Q: The target is nicotinamidase 2 from Lipomycetaceae, with this sequence: MAQITAQIRPIDLSTSALIVIDMQEHFREIAGCLLPSLIPIIDAFEEHNLPVIFTQHGHVKDADSSQLMKWWGRDNSIARFSPAWHLMSELEAHAPENNPKTFRIENKNRYDAFLNTDLEKILHQLQVDSVVVTGTMTNLCCETTARSAFNRDFYVYFPTDGNATLSTQMHGASILNLRYGFAQITTLDKIHRALSRLP

The starting design is a 74-residue minibinder: SSSEEELAALLEKMFQRMMQLYGENDEADDEDDQALLEFLQLEQRVQDGAPDAEQALKRMFEIIGDMEEKVARQ

Where on the target does it sit?

A: The site is the target helix running from T168 to Y180, together with nearby residues such as T160, I185 and K190. The binder covers it with its first two helices and the loop between them. All structures and binding outcomes here are computed predictions, not experimental measurements. Each design is built on, and compared with, the best one so far, called the reference.

Q: What does L36I, in the binder's second helix, do?

A: Predicted binding is reduced, so the starting design remains the reference. Either side chain rests against target L176. Elsewhere, binder F15 gains contact with target G172, but binder E43 loses its packing against T168, and Q47 its hydrogen bond to Q169. The cost may come from a shift in how the helix sits.

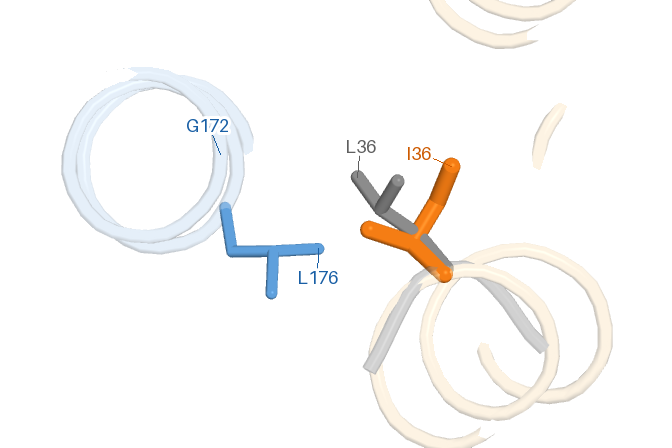
L36I is shown with the old side chain in gray, the new one in orange, and target G172 and L176 in blue. Throughout, dashed lines are the polar contacts of just the one model drawn; the discussion ignores those that don't recur across predictions.

Q: And Q20Y, in the first helix?

A: Predicted affinity rises, and this design becomes the reference. The glutamine only grazes target T160 and T187, whereas the tyrosine lies against T187 and D189 and hydrogen-bonds to D189. Its ring probably supplies a broader packing surface while holding a hydroxyl within reach of the aspartate.

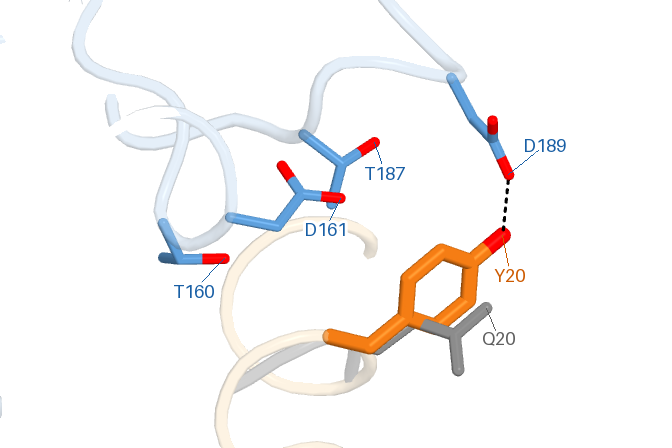
Q20Y is shown with target T160, D161, T187 and D189.

Q: What about F15Y and G23T in the first helix, with A28Q in the loop?

A: Predicted binding is greatly reduced, and none is kept. Binder Y15 retains contact with target T168 and H171 and adds hydrogen bonds to H171 and the G172 backbone. T23 presses against target T160, which glycine only brushes, and its backbone bonds to K190. Q28 bonds to the backbone of target R179, replacing the bond from alanine's own backbone.

However, binder M19 loses its backbone bond to T160 and its contact with H171, and Y20 comes away from T187. The added bulk may displace the first helix, though no single substitution can be blamed.

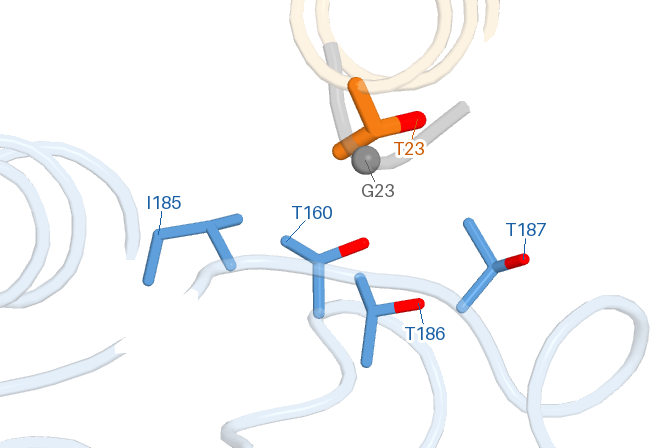
G23T is shown with target T160, I185, T186 and T187.

Q: How does Y22W in the first helix fare alongside D26Q and A28D in the loop?

A: Predicted affinity falls sharply, so the reference stands. The tryptophan keeps tyrosine's contacts with target I175, R179 and I185 and reaches L176, but lacks the hydrogen bond to R179. Neutral Q26 gives up the salt bridge to target K190. D28 forms a salt bridge with R179 in place of alanine's packing and backbone bond. The lost interactions plausibly outweigh the new ones, but their separate effects are unknown.

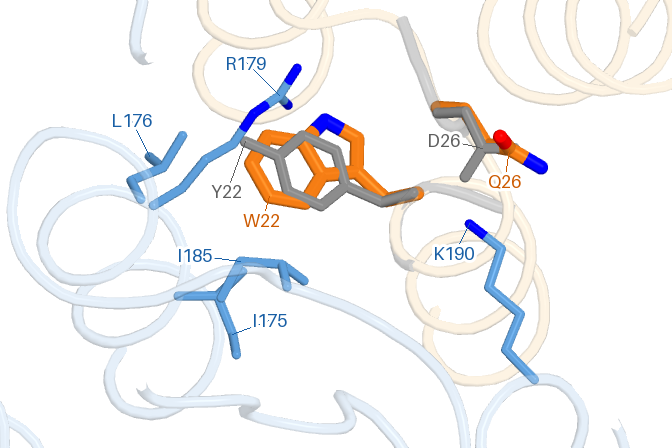
Y22W and D26Q are shown with target I175, L176, R179, I185 and K190.

Q: What happens with F15L, G23W and L36V, spread over both helices?

A: The combination is predicted to be very harmful and is dropped. The binder cannot be placed reliably, so there are no new contacts to interpret. In the reference, G23 lies close to target T160 and the stretch from I185 to T187. Tryptophan might not fit there, but the other substitutions could also contribute.

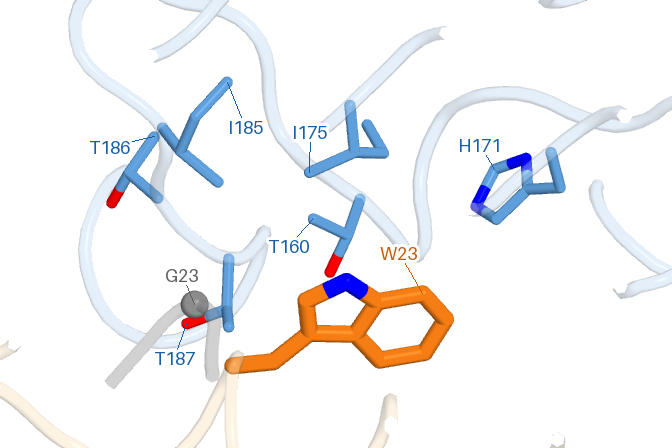
G23W is shown with target T160, H171, I175, I185, T186 and T187.

Q: What does the loop substitution A28P do?

A: Predicted binding is improved, and P28 joins Y20 in the reference. Like alanine, proline sits against target R179 and hydrogen-bonds to it through the backbone, so the contacts do not explain the gain. Proline restricts backbone motion and may hold the loop in a suitable shape.

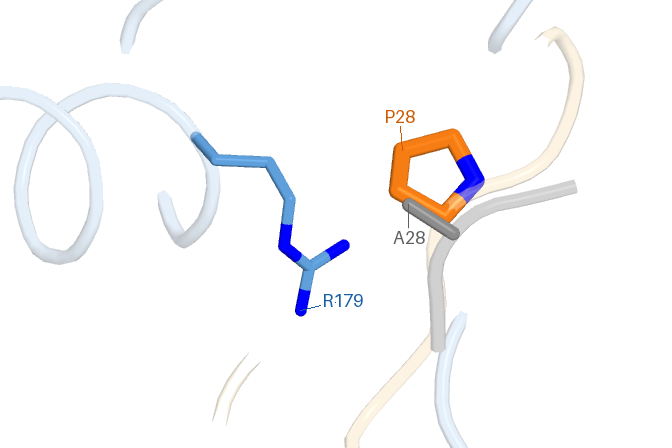
A28P is shown with target R179.

Q: And L36V by itself?

A: Predicted binding is essentially unchanged, and leucine stays. Valine still meets target L176, while binder M19 gains contact with I175, and L40 with T168 and Q169. Valine and isoleucine both branch next to the backbone, so that branching alone cannot explain the L36I result. This also points toward F15L or G23W as the trouble in the earlier combination, although the reference now differs.

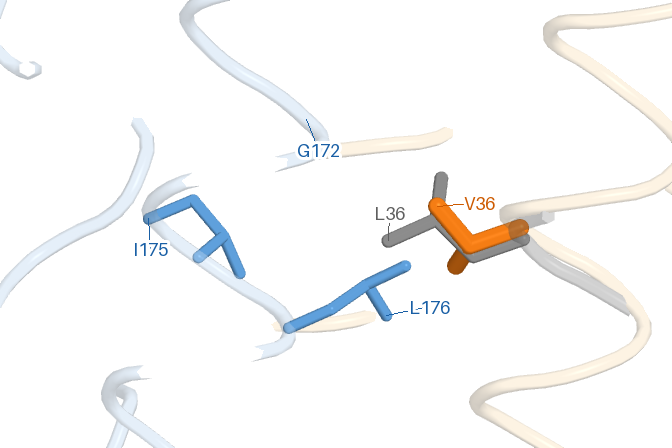
L36V is shown with target G172, I175 and L176.

Q: What about its neighbor, L37I?

A: It is predicted to be harmless, but offers no clear gain and is not adopted. Both side chains lean on target L176, suggesting that either hydrophobic shape serves here.

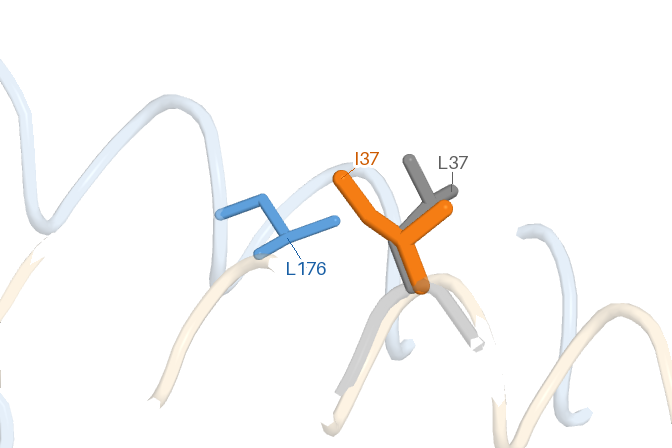
L37I is shown with target L176.

Q: What comes of D29T in the loop, with D30P and E43I in the second helix?

A: Predicted affinity stays about level, and the reference is retained. Position 29 only skims target R179 either way. P30 gives up aspartate's salt bridge to R179, and binder P28 loses its backbone bond to that arginine. I43 loses glutamate's hydrogen bond and packing with target T168. New hydrogen bonds from binder Q44 and Q47 to target Q169 may compensate.

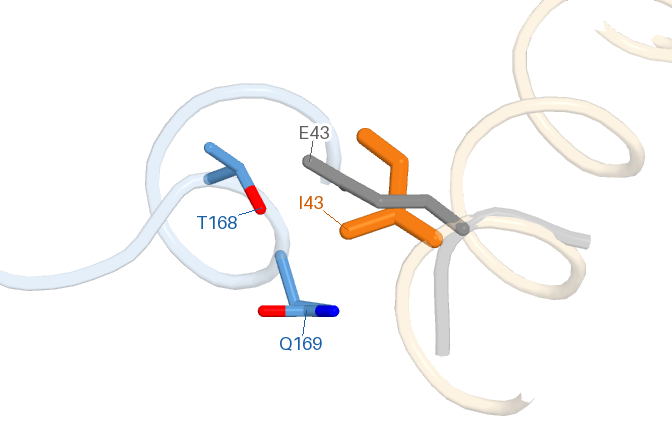
E43I is shown with target T168 and Q169.

Q: What does D29T do alone?

A: It leaves predicted binding about the same and is not carried forward. Neither residue makes more than glancing contact with target R179. Binder P28 loses its backbone bond to R179 while Q47 gains a bond to target Q169, possibly an even trade.

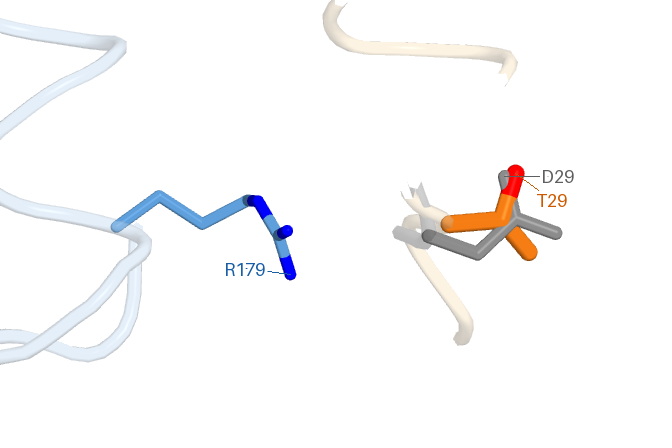
D29T is shown with target R179.

Q: And D33S, in the second helix?

A: Predicted affinity falls steeply, so aspartate stays. D33 lies against target L176 and R179 and forms a salt bridge with R179, whereas the shorter, neutral serine offers only a hydrogen bond to it. Binder Y22 also loses its hydrogen bond and packing with R179, and P28 its packing. The aspartate's charge probably holds the arginine where these neighbors can reach it.

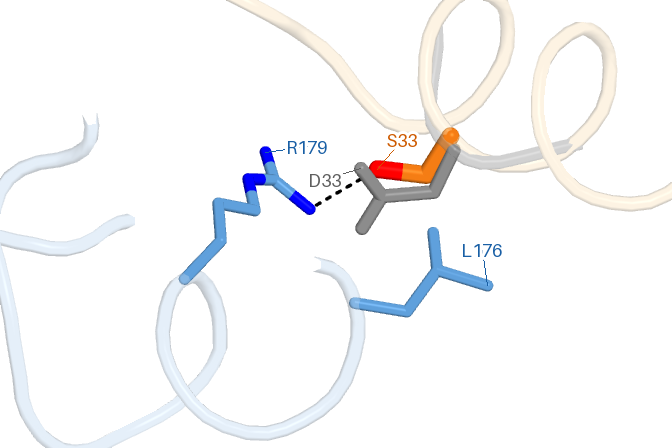
D33S is shown with target L176 and R179.

Q: How does E43I fare on its own?

A: Predicted binding is roughly unchanged, and the reference keeps glutamate. Isoleucine cannot make the side-chain hydrogen bond to target T168 and hardly reaches it. Again, binder P28 loses its backbone bond to R179, while Q44 and Q47 bond to target Q169. This polar end of the site seems to accept alternative partners.

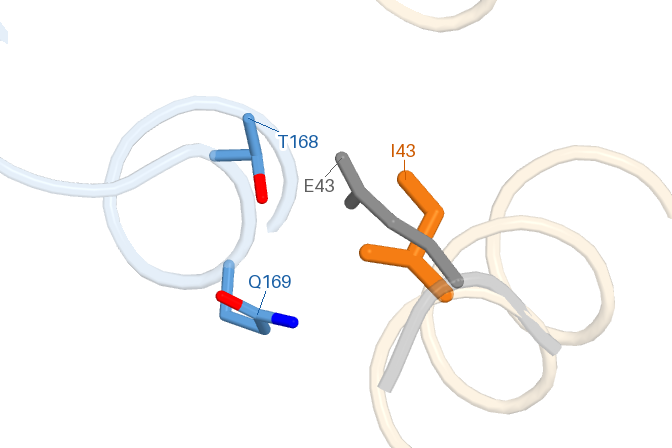
E43I is shown with target T168 and Q169.

Q: What about E12A and Q16R in the first helix, with D29N in the loop?

A: Together they are predicted to be helpful, and all three enter the reference. The contacts do not show why. A12 loses glutamate's faint touch on target T168, position 16 has no lasting target contact before or after, and position 29 remains at the fringe of R179. A less negative binder or a steadier first helix might be responsible, but no substitution can be credited individually.

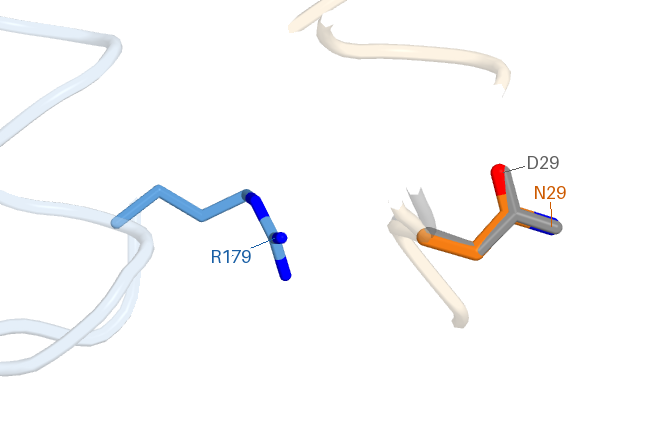
D29N is shown with target R179.

Q: What does L37I do in this new reference?

A: Predicted affinity again holds about steady, and leucine is retained. Isoleucine preserves the contact with target L176, consistent with the earlier tolerance at this position.

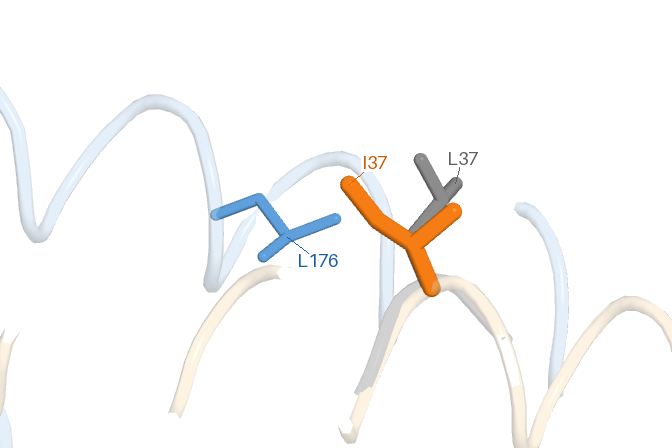
L37I is shown with target L176.

Q: And L40S, in the second helix?

A: Predicted binding is reduced, so the substitution is discarded. Leucine covers target G172 and makes a backbone hydrogen bond to Q169. Serine only brushes Q169, and binder E43 loses its bond to that residue too. Glycine leaves a hollow on the target helix, which leucine probably fills better than a small polar side chain can.

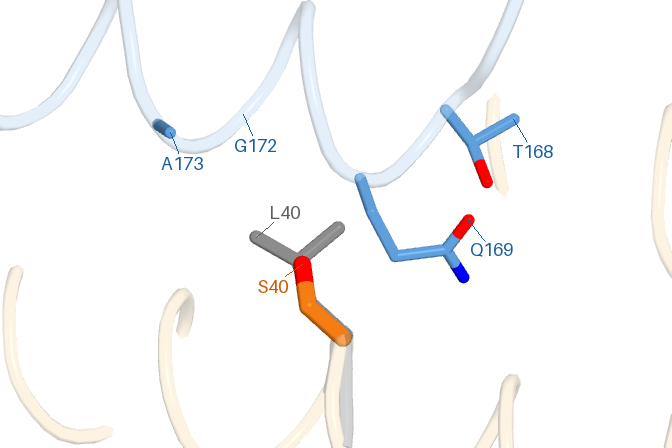
L40S is shown with target T168, Q169, G172 and A173.

Q: Which design is best overall?

A: The one carrying E12A, Q16R, Q20Y, A28P and D29N. Its predicted binding is greatly improved over the start, and its interface is modelled with confidence. Its sequence is: SSSEEELAALLAKMFRRMMYLYGENDEPNDEDDQALLEFLQLEQRVQDGAPDAEQALKRMFEIIGDMEEKVARQ

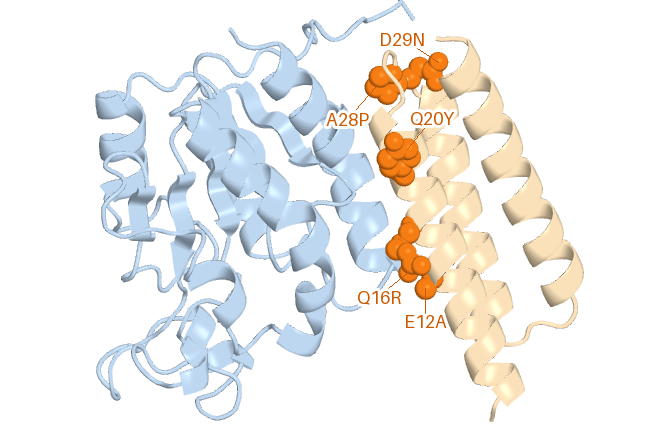
The final complex is shown with the target in pale blue, the binder in pale orange, and side chains that differ from the start as orange spheres.

Q: What does this target want from a binder?

A: The predictions favor surrounding target R179 with an aspartate at binder position 33, supported by Y22 and a proline at 28. They also favor hydrophobic cover along the target helix: F15 and M19 at H171, L40 over G172, and L36 and L37 at L176. Beside that helix, a tyrosine at 20 reaches target T187 and D189, while the acidic E24 and D26 pair with target R193 and K190. The case for F15, M19, Y22, E24 and D26 rests mainly on modelled contacts, since none is substituted alone.

Positions 29, 30 and 43 appear more forgiving, as do isoleucine at 37 and valine at 36. The predictions disfavor serine at 33 or 40 and isoleucine at 36. They also disfavor the combinations that replace F15 while enlarging G23, or that change Y22, D26 and A28 together. New contacts seem to be worth little when they come at the expense of well-placed existing ones.